User: The target is acylphosphatase from Aminomonas paucivorans: MDRKRPEPQLLCRRFLVEGRVQGVGFRRAGAEMARGLGLDGWIRNRGDRVEVLVQGAPEAVGAFARWLAQGPPWARVGCVKTWEEHPVPSGFCILPSVEEEDG

The starting design is a 91-residue minibinder: GQSVRVNLTPDGDRVRLTIDVSDDERGRAIVWIPLAELNSRAARRAALRRGRRALFELLREFGLDSERWRRRGELIMDDAALTLEEIAARQ

A model of the two together, with the target as the first chain:
């Protein structure tokens, strides 16, 4: 039995998702997807976009990113912007909506 | 180092416009244009506007907002527009 593996390399990435992405169940579906993949982070509305941060194994982050290309059934994802972020605490939650900053 | 690349590739029933900004903080943006919308000049222009917005937002976020980088970004988006027209013409 392998009691100790090398520490997995965790990725932490933020995404901003544009398109028909609000009012279509995106945050709930995203949280369900992230939790099913074992990812930490959060999801929220930011202005007219969906903002999400996920942290976990590279394969799980990749699978989440691929899911974002489609979103839930009624979503129409037009654009996704993503970049690396610093690590966050474990757990996944839906955060309150925020406004776009200054433009 | 620092780089900016834009690629257009098929992606099922869509074309994917991918923008990569290589920096200490690796950034990416992806814009999808449905094949069903490629014949529309308005749809192509809208997709290019989204791509241009995303490109310059990434450049700003990574501190690459000099005139040199702005000019390079403009040239890259001009080239992407020509490529998108070529793809549309083949549909």
């Amino acid at each position: 039995m392998d009691r100790k593996r090398p520490e997995p390399q965790l990725l932490c990435r933020r995404f901003l998702v544009e398109g028909r992405v609000q009012g279509v169940g995106f945050r709930r579906a995203g949280a369900e997807m992230a939790r099913g993949l074992g990812l930490d982070g959060w999801i929220r509305n930011r202005g007219d976009r969906v903002e999400v941060l996920v942290q976990g194994a590279p394969e799980a982050v990749g699978a989440f990113a691929r899911w974002l290309a489609q979103g839930p059934p009624w979503a129409r994802v037009g654009c996704v912007k993503t970049w690396e972020e610093h690590p966050v605490p474990s757990g996944f939650c839906i955060l309150p909506s925020v406004e776009e900053e200054d433009g | 180092g620092q780089s900016v690349r834009v690629n257009l590739t098929p992606d099922g029933d869509r074309v994917r416009l991918t923008i990569d900004v290589s920096d200490d903080e690796r950034g990416r943006a992806i814009v999808w244009i449905p094949l069903a919308e490629l014949n529309s000049r308005a749809a192509r222009r809208a997709a290019l506007r989204r791509g241009r917005r995303a490109l310059f937002e990434l450049l700003r976020e990574f501190g690459l907002d000099s005139e040199r980088w702005r000019r390079r970004g403009e040239l890259i988006m001009d080239d992407a527009a020509l490529t998108l027209e070529e793809i549309a013409a083949r549909q």

Where do they meet?

Model: The binder's third strand pairs with the target strand running from Val77 to Glu84, while its first helix faces target Glu18, Arg49, Lys81 and Trp83. All structures and outcomes here are computed, not measured.

User: Binder loop residue Glu37 has no stable target contact. Should the Glu37Trp variant bind worse than the starting design?

Model: Yes, it is predicted to bind worse. The tryptophan only grazes target Arg76. Binder Arg50 gains a salt bridge to target Glu18, but binder Arg14 loses its hydrogen bond to target Ala69, possibly a poor trade.

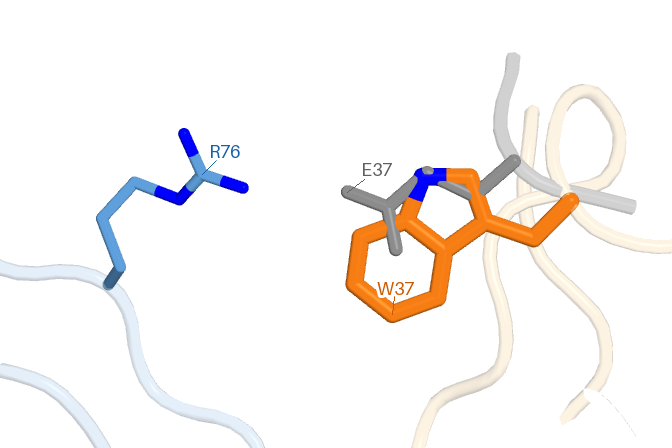
Glu37Trp near target Arg76, with the old side chain gray, the new one orange and the target blue. These views use one predicted model apiece and draw its polar contacts as dashes; a bond that most other predictions lack is treated as absent in the text.

User: Binder Arg26 and Arg53 form salt bridges with target Glu84 and Glu18, and binder Ala54 brushes target Cys79 and Lys81. Is Arg26Lys + Arg53Gln + Ala54Glu predicted to be stronger, weaker or unchanged?

Model: Weaker, in the prediction. Both bridges disappear, although Lys26 still rests against target Glu84. Glu54 pairs with target Lys81 but approaches the like-charged target Glu18. Poorer charge matching may be responsible, though no single swap can be blamed.

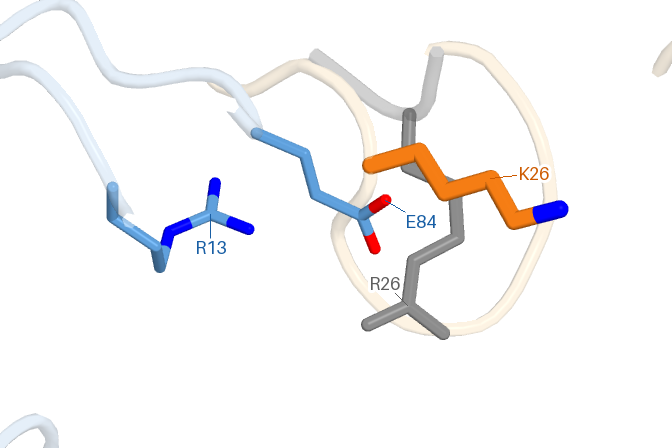
Arg26Lys with target Arg13 and Glu84.

User: Binder Asp24 makes no lasting contact, Ala29 touches target Lys81, and Trp32 lies against target Ala69, Val77, Cys79 and Val80. How would you categorise the modelled effect of Asp24Pro + Ala29Val + Trp32Phe on affinity?

Model: Enhancing, as modelled, so this becomes the incumbent, the design that later swaps build on. Phe32 nestles against target Ala69, Val77 and Gly78, keeping the backbone hydrogen bond to Gly78. Pro24 skims target Arg13, and Val29 skims the target strand. Phenylalanine may suit this nonpolar patch, but the swaps' contributions cannot be separated.

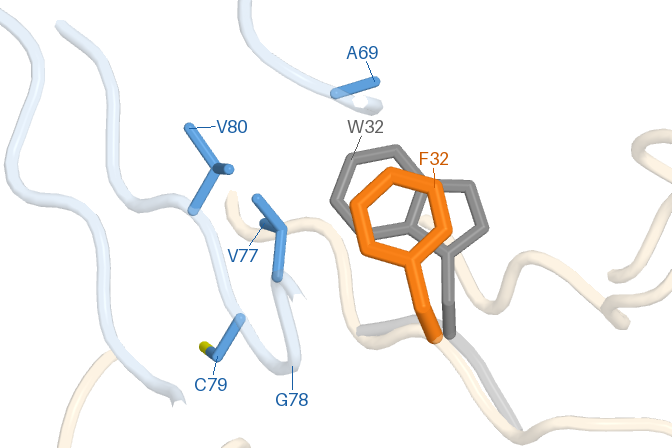
Trp32Phe with target Ala69, Val77, Gly78, Cys79 and Val80.

User: Binder Arg26 now pairs its backbone with target Glu84. Does Arg26Glu impair predicted binding?

Model: Yes, predicted binding is severely impaired. The backbone bond survives, but the new carboxylate sits near that of target Glu84, and they probably repel.

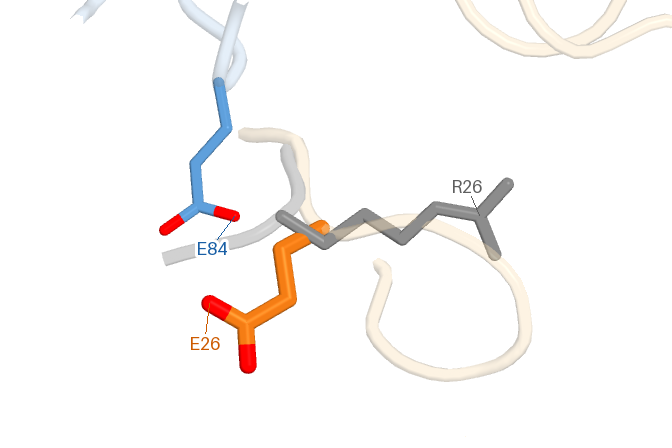
Arg26Glu with target Glu84.

User: Binder Phe32 covers target Ala69, Val77 and Gly78. Should we expect improvement from Phe32Gln?

Model: No, expect a steep decline. The binder can no longer be placed reliably, so its contacts are unknown. A flexible, polar amide is probably a poor substitute for the ring.

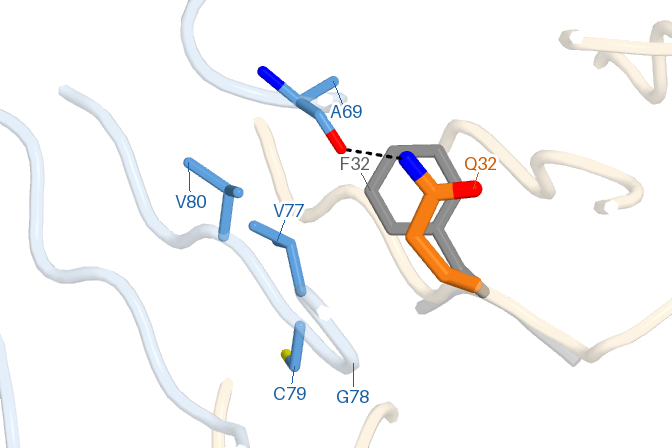
Phe32Gln with target Ala69 and Val77 through Val80.

User: Arg68, in the binder's second helix, has no regular target partner. Should Arg68Glu bind worse than the incumbent?

Model: Yes, worse binding is expected. Glu68 has no partner either, so the contacts do not explain it.

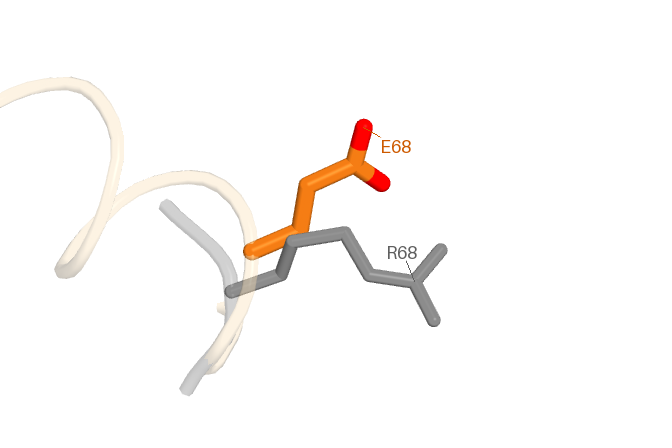
Arg68Glu, with no target residue close enough to draw.

User: Leu58, in the binder's first helix, leans on target Lys81 and Trp83. Which bin does the prediction give Leu58Thr: stronger, weaker or no change?

Model: A weaker predicted binder. Thr58 makes no stable contact, and binder Glu57 and Phe62 lose their links to target Arg49 and Trp83, although binder Val29 and Arg50 gain contacts. Threonine seems too short and polar to seat the helix as leucine does.

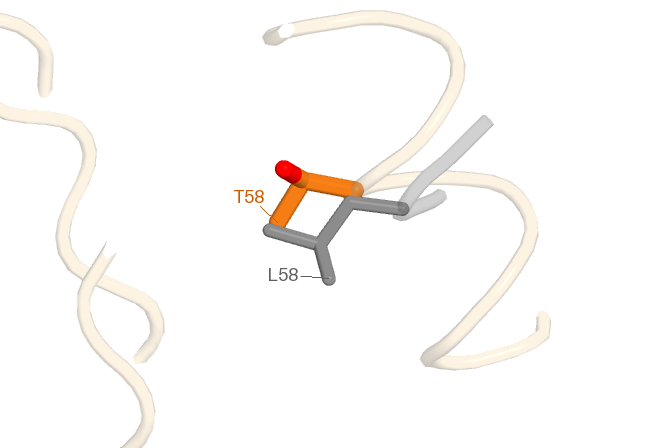
Leu58Thr, with the old binder overlaid on the new pose and no target residue near enough to draw.

User: Binder Ile30 shares a backbone hydrogen bond with target Val80. Is Ile30Lys expected to enhance affinity, reduce it or be neutral?

Model: It sharply reduces predicted affinity. The backbone bond persists, so the contacts give no explanation. One possibility is that the branched, nonpolar isoleucine supports the pairing strand better.

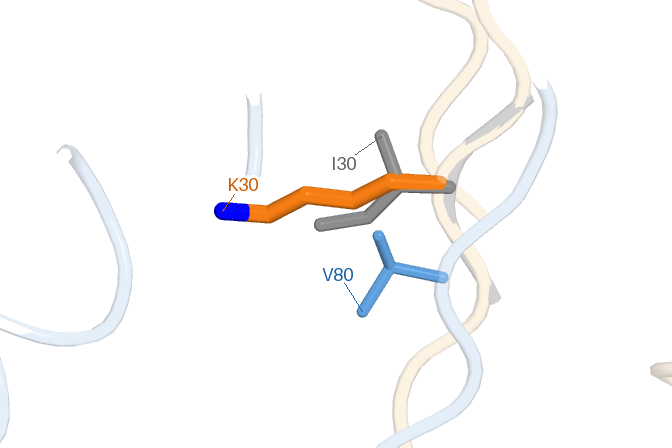
Ile30Lys with target Val80.

User: Back to binder Phe32, on target Ala69, Val77 and Gly78. Does Phe32Asn impair modelled binding?

Model: Yes, modelled binding suffers greatly. Asn32 adds hydrogen bonds to the backbones of target Ala69 and Val77, and binder Arg14 gains one to target Gln70. Together with the glutamine result, this suggests that polar bonds cannot replace aromatic packing here.

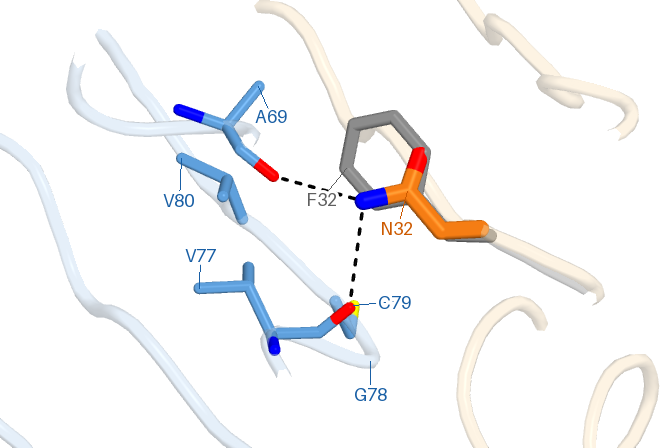
Phe32Asn with target Ala69 and Val77 through Val80.

User: Glu61, in the binder's first helix, forms a salt bridge with target Lys81. If we introduce Glu61Phe, should the binder improve?

Model: No, expect a decline. Phe61 settles against target Trp83, which apparently does not repay the lost salt bridge.

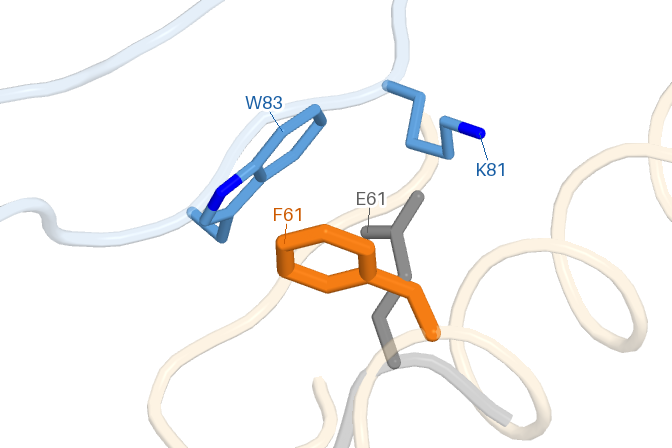
Glu61Phe with target Lys81 and Trp83.

User: Binder loop residue Asp11 just reaches target Gln70. Should Asp11Glu bind worse than the incumbent?

Model: Yes, it is predicted to bind worse. The longer acid makes the same faint contact, leaving the cause unclear.

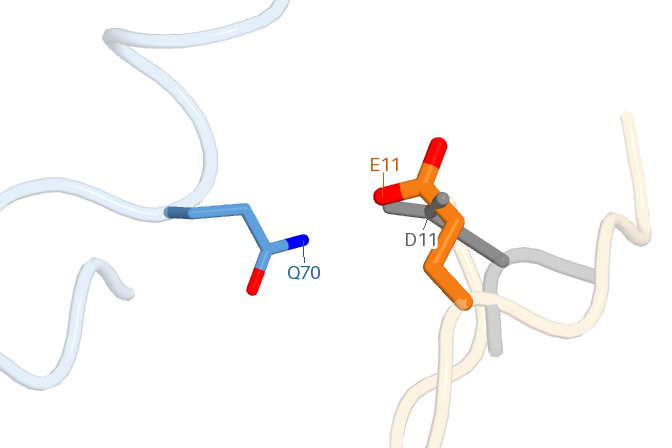
Asp11Glu with target Gln70.

User: Binder Arg28 lies against target Thr82 and pairs with its backbone. Is Arg28Phe computed to be stronger, weaker or the same?

Model: Weaker, as computed. Phe28 keeps both interactions and also touches target Arg13. Binder Arg26 now sits near that arginine too, so repulsion may outweigh the added packing.

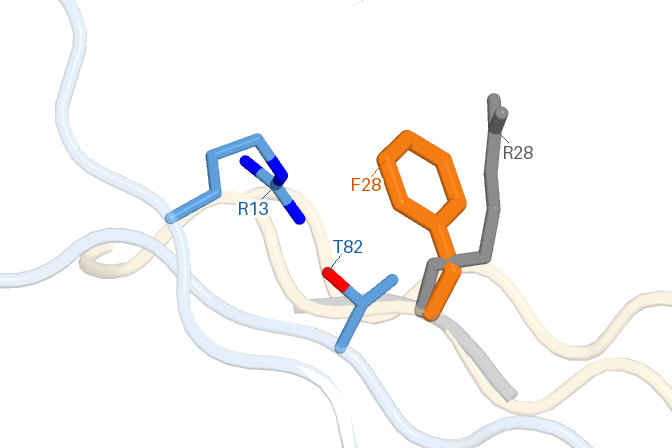
Arg28Phe with target Arg13 and Thr82.

User: Binder Arg28 pairs with target Thr82, binder Glu57 bridges to target Arg49 and Lys81, and binder Ser66 has no persistent contact. Categorise the predicted effect of Arg28Pro + Glu57Asp + Ser66Asp.

Model: Strongly affinity-reducing, by prediction. Pro28 still meets target Thr82, but neither aspartate holds a contact, and binder Leu58 and Phe62 lose their packing. Proline lacks a backbone NH and may distort the strand pairing, while Asp57 may be too short for the bridges. Their shares are unresolved.

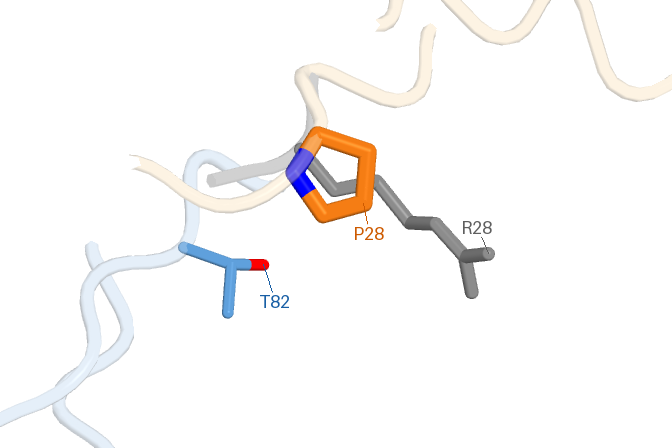
Arg28Pro with target Thr82.

User: Binder Val31 lightly touches target Gly78 and Cys79. Is Val31Arg expected to impair binding?

Model: Yes, a large loss is expected. Arg31 presses on target Cys79, but binder Glu57 loses both salt bridges and binder Leu58 leaves target Trp83. The long, charged side chain may displace the neighbouring helix.

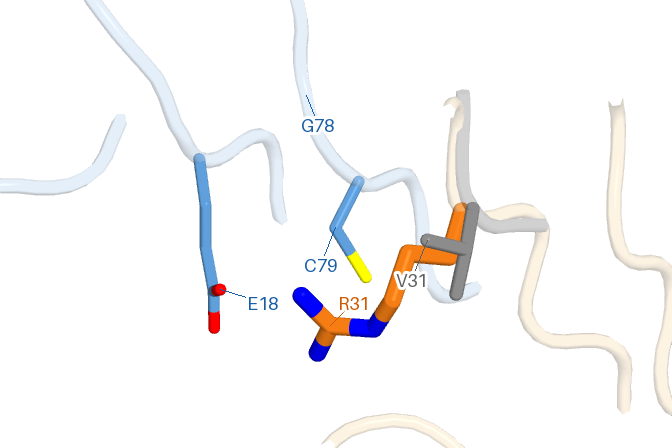
Val31Arg with target Glu18, Gly78 and Cys79.

User: Thr18, in the binder's second strand, has no sustained target contact. Should we expect Thr18Val to help?

Model: Yes, improvement is expected, and this variant becomes the incumbent. Val18 also stays off the target, while binder Asp11 gains a hydrogen bond to target Gln70. The benefit is presumably indirect, perhaps from valine steadying the sheet.

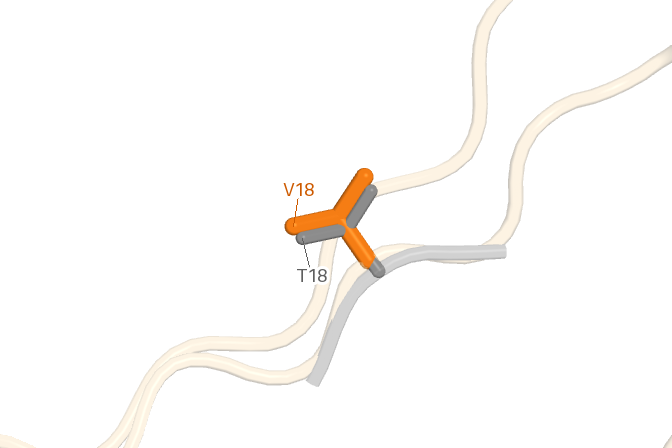
Thr18Val, with no target residue within drawing range.

User: In this incumbent, binder Glu61 only grazes target Trp83. Should Glu61Lys bind worse?

Model: No, it is predicted to bind better, and the swap is kept. Lys61 lies against target Trp83, whose ring may welcome its long chain and positive charge. Phenylalanine also reaches that ring, so contact alone seems insufficient. That earlier swap also costs a salt bridge, which Glu61 no longer makes here.

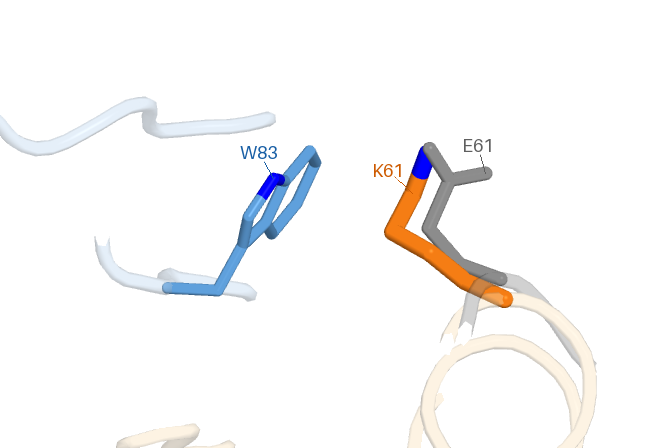
Glu61Lys with target Trp83.

User: Which design is best overall?

Model: The one carrying Thr18Val + Asp24Pro + Ala29Val + Trp32Phe + Glu61Lys. It is predicted to be far better than the start, with a confidently modelled interface.

Its sequence is: GQSVRVNLTPDGDRVRLVIDVSDPERGRVIVFIPLAELNSRAARRAALRRGRRALFELLRKFGLDSERWRRRGELIMDDAALTLEEIAARQ

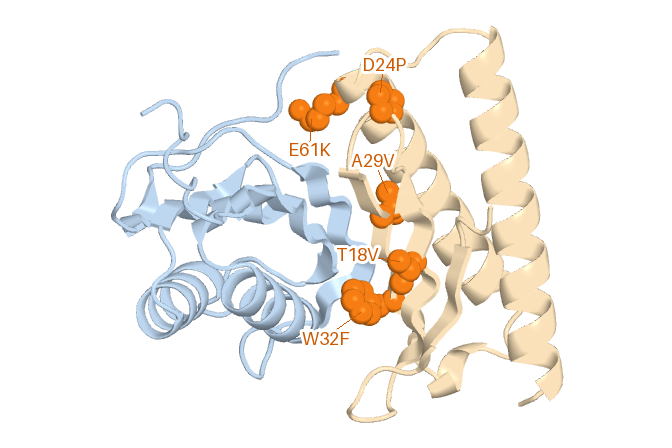
The final complex, with the target pale blue, the binder pale orange and the changed side chains as orange spheres.

User: What does this target want from a binder?

Model: The predictions favor a strand whose positions 26, 28, 30 and 32 pair with the backbones of target Glu84, Thr82, Val80 and Gly78. Along it, they prefer arginine at 26 and 28, branched nonpolar residues at 30 and 31, and an aromatic ring at 32. Binder Asp11 and Arg14 add hydrogen bonds nearby, and valine at 18 seems to help indirectly.

On the binder's first helix, they favor Glu57 reaching target Arg49 and Lys81, with binder Leu58, Lys61 and Phe62 gathered around target Trp83.

They most clearly disfavor an acid at binder position 26, a positive charge at 30 or 31, and a polar amide at 32. A short polar residue at 58 and phenylalanine at 28 or 61 also fare worse.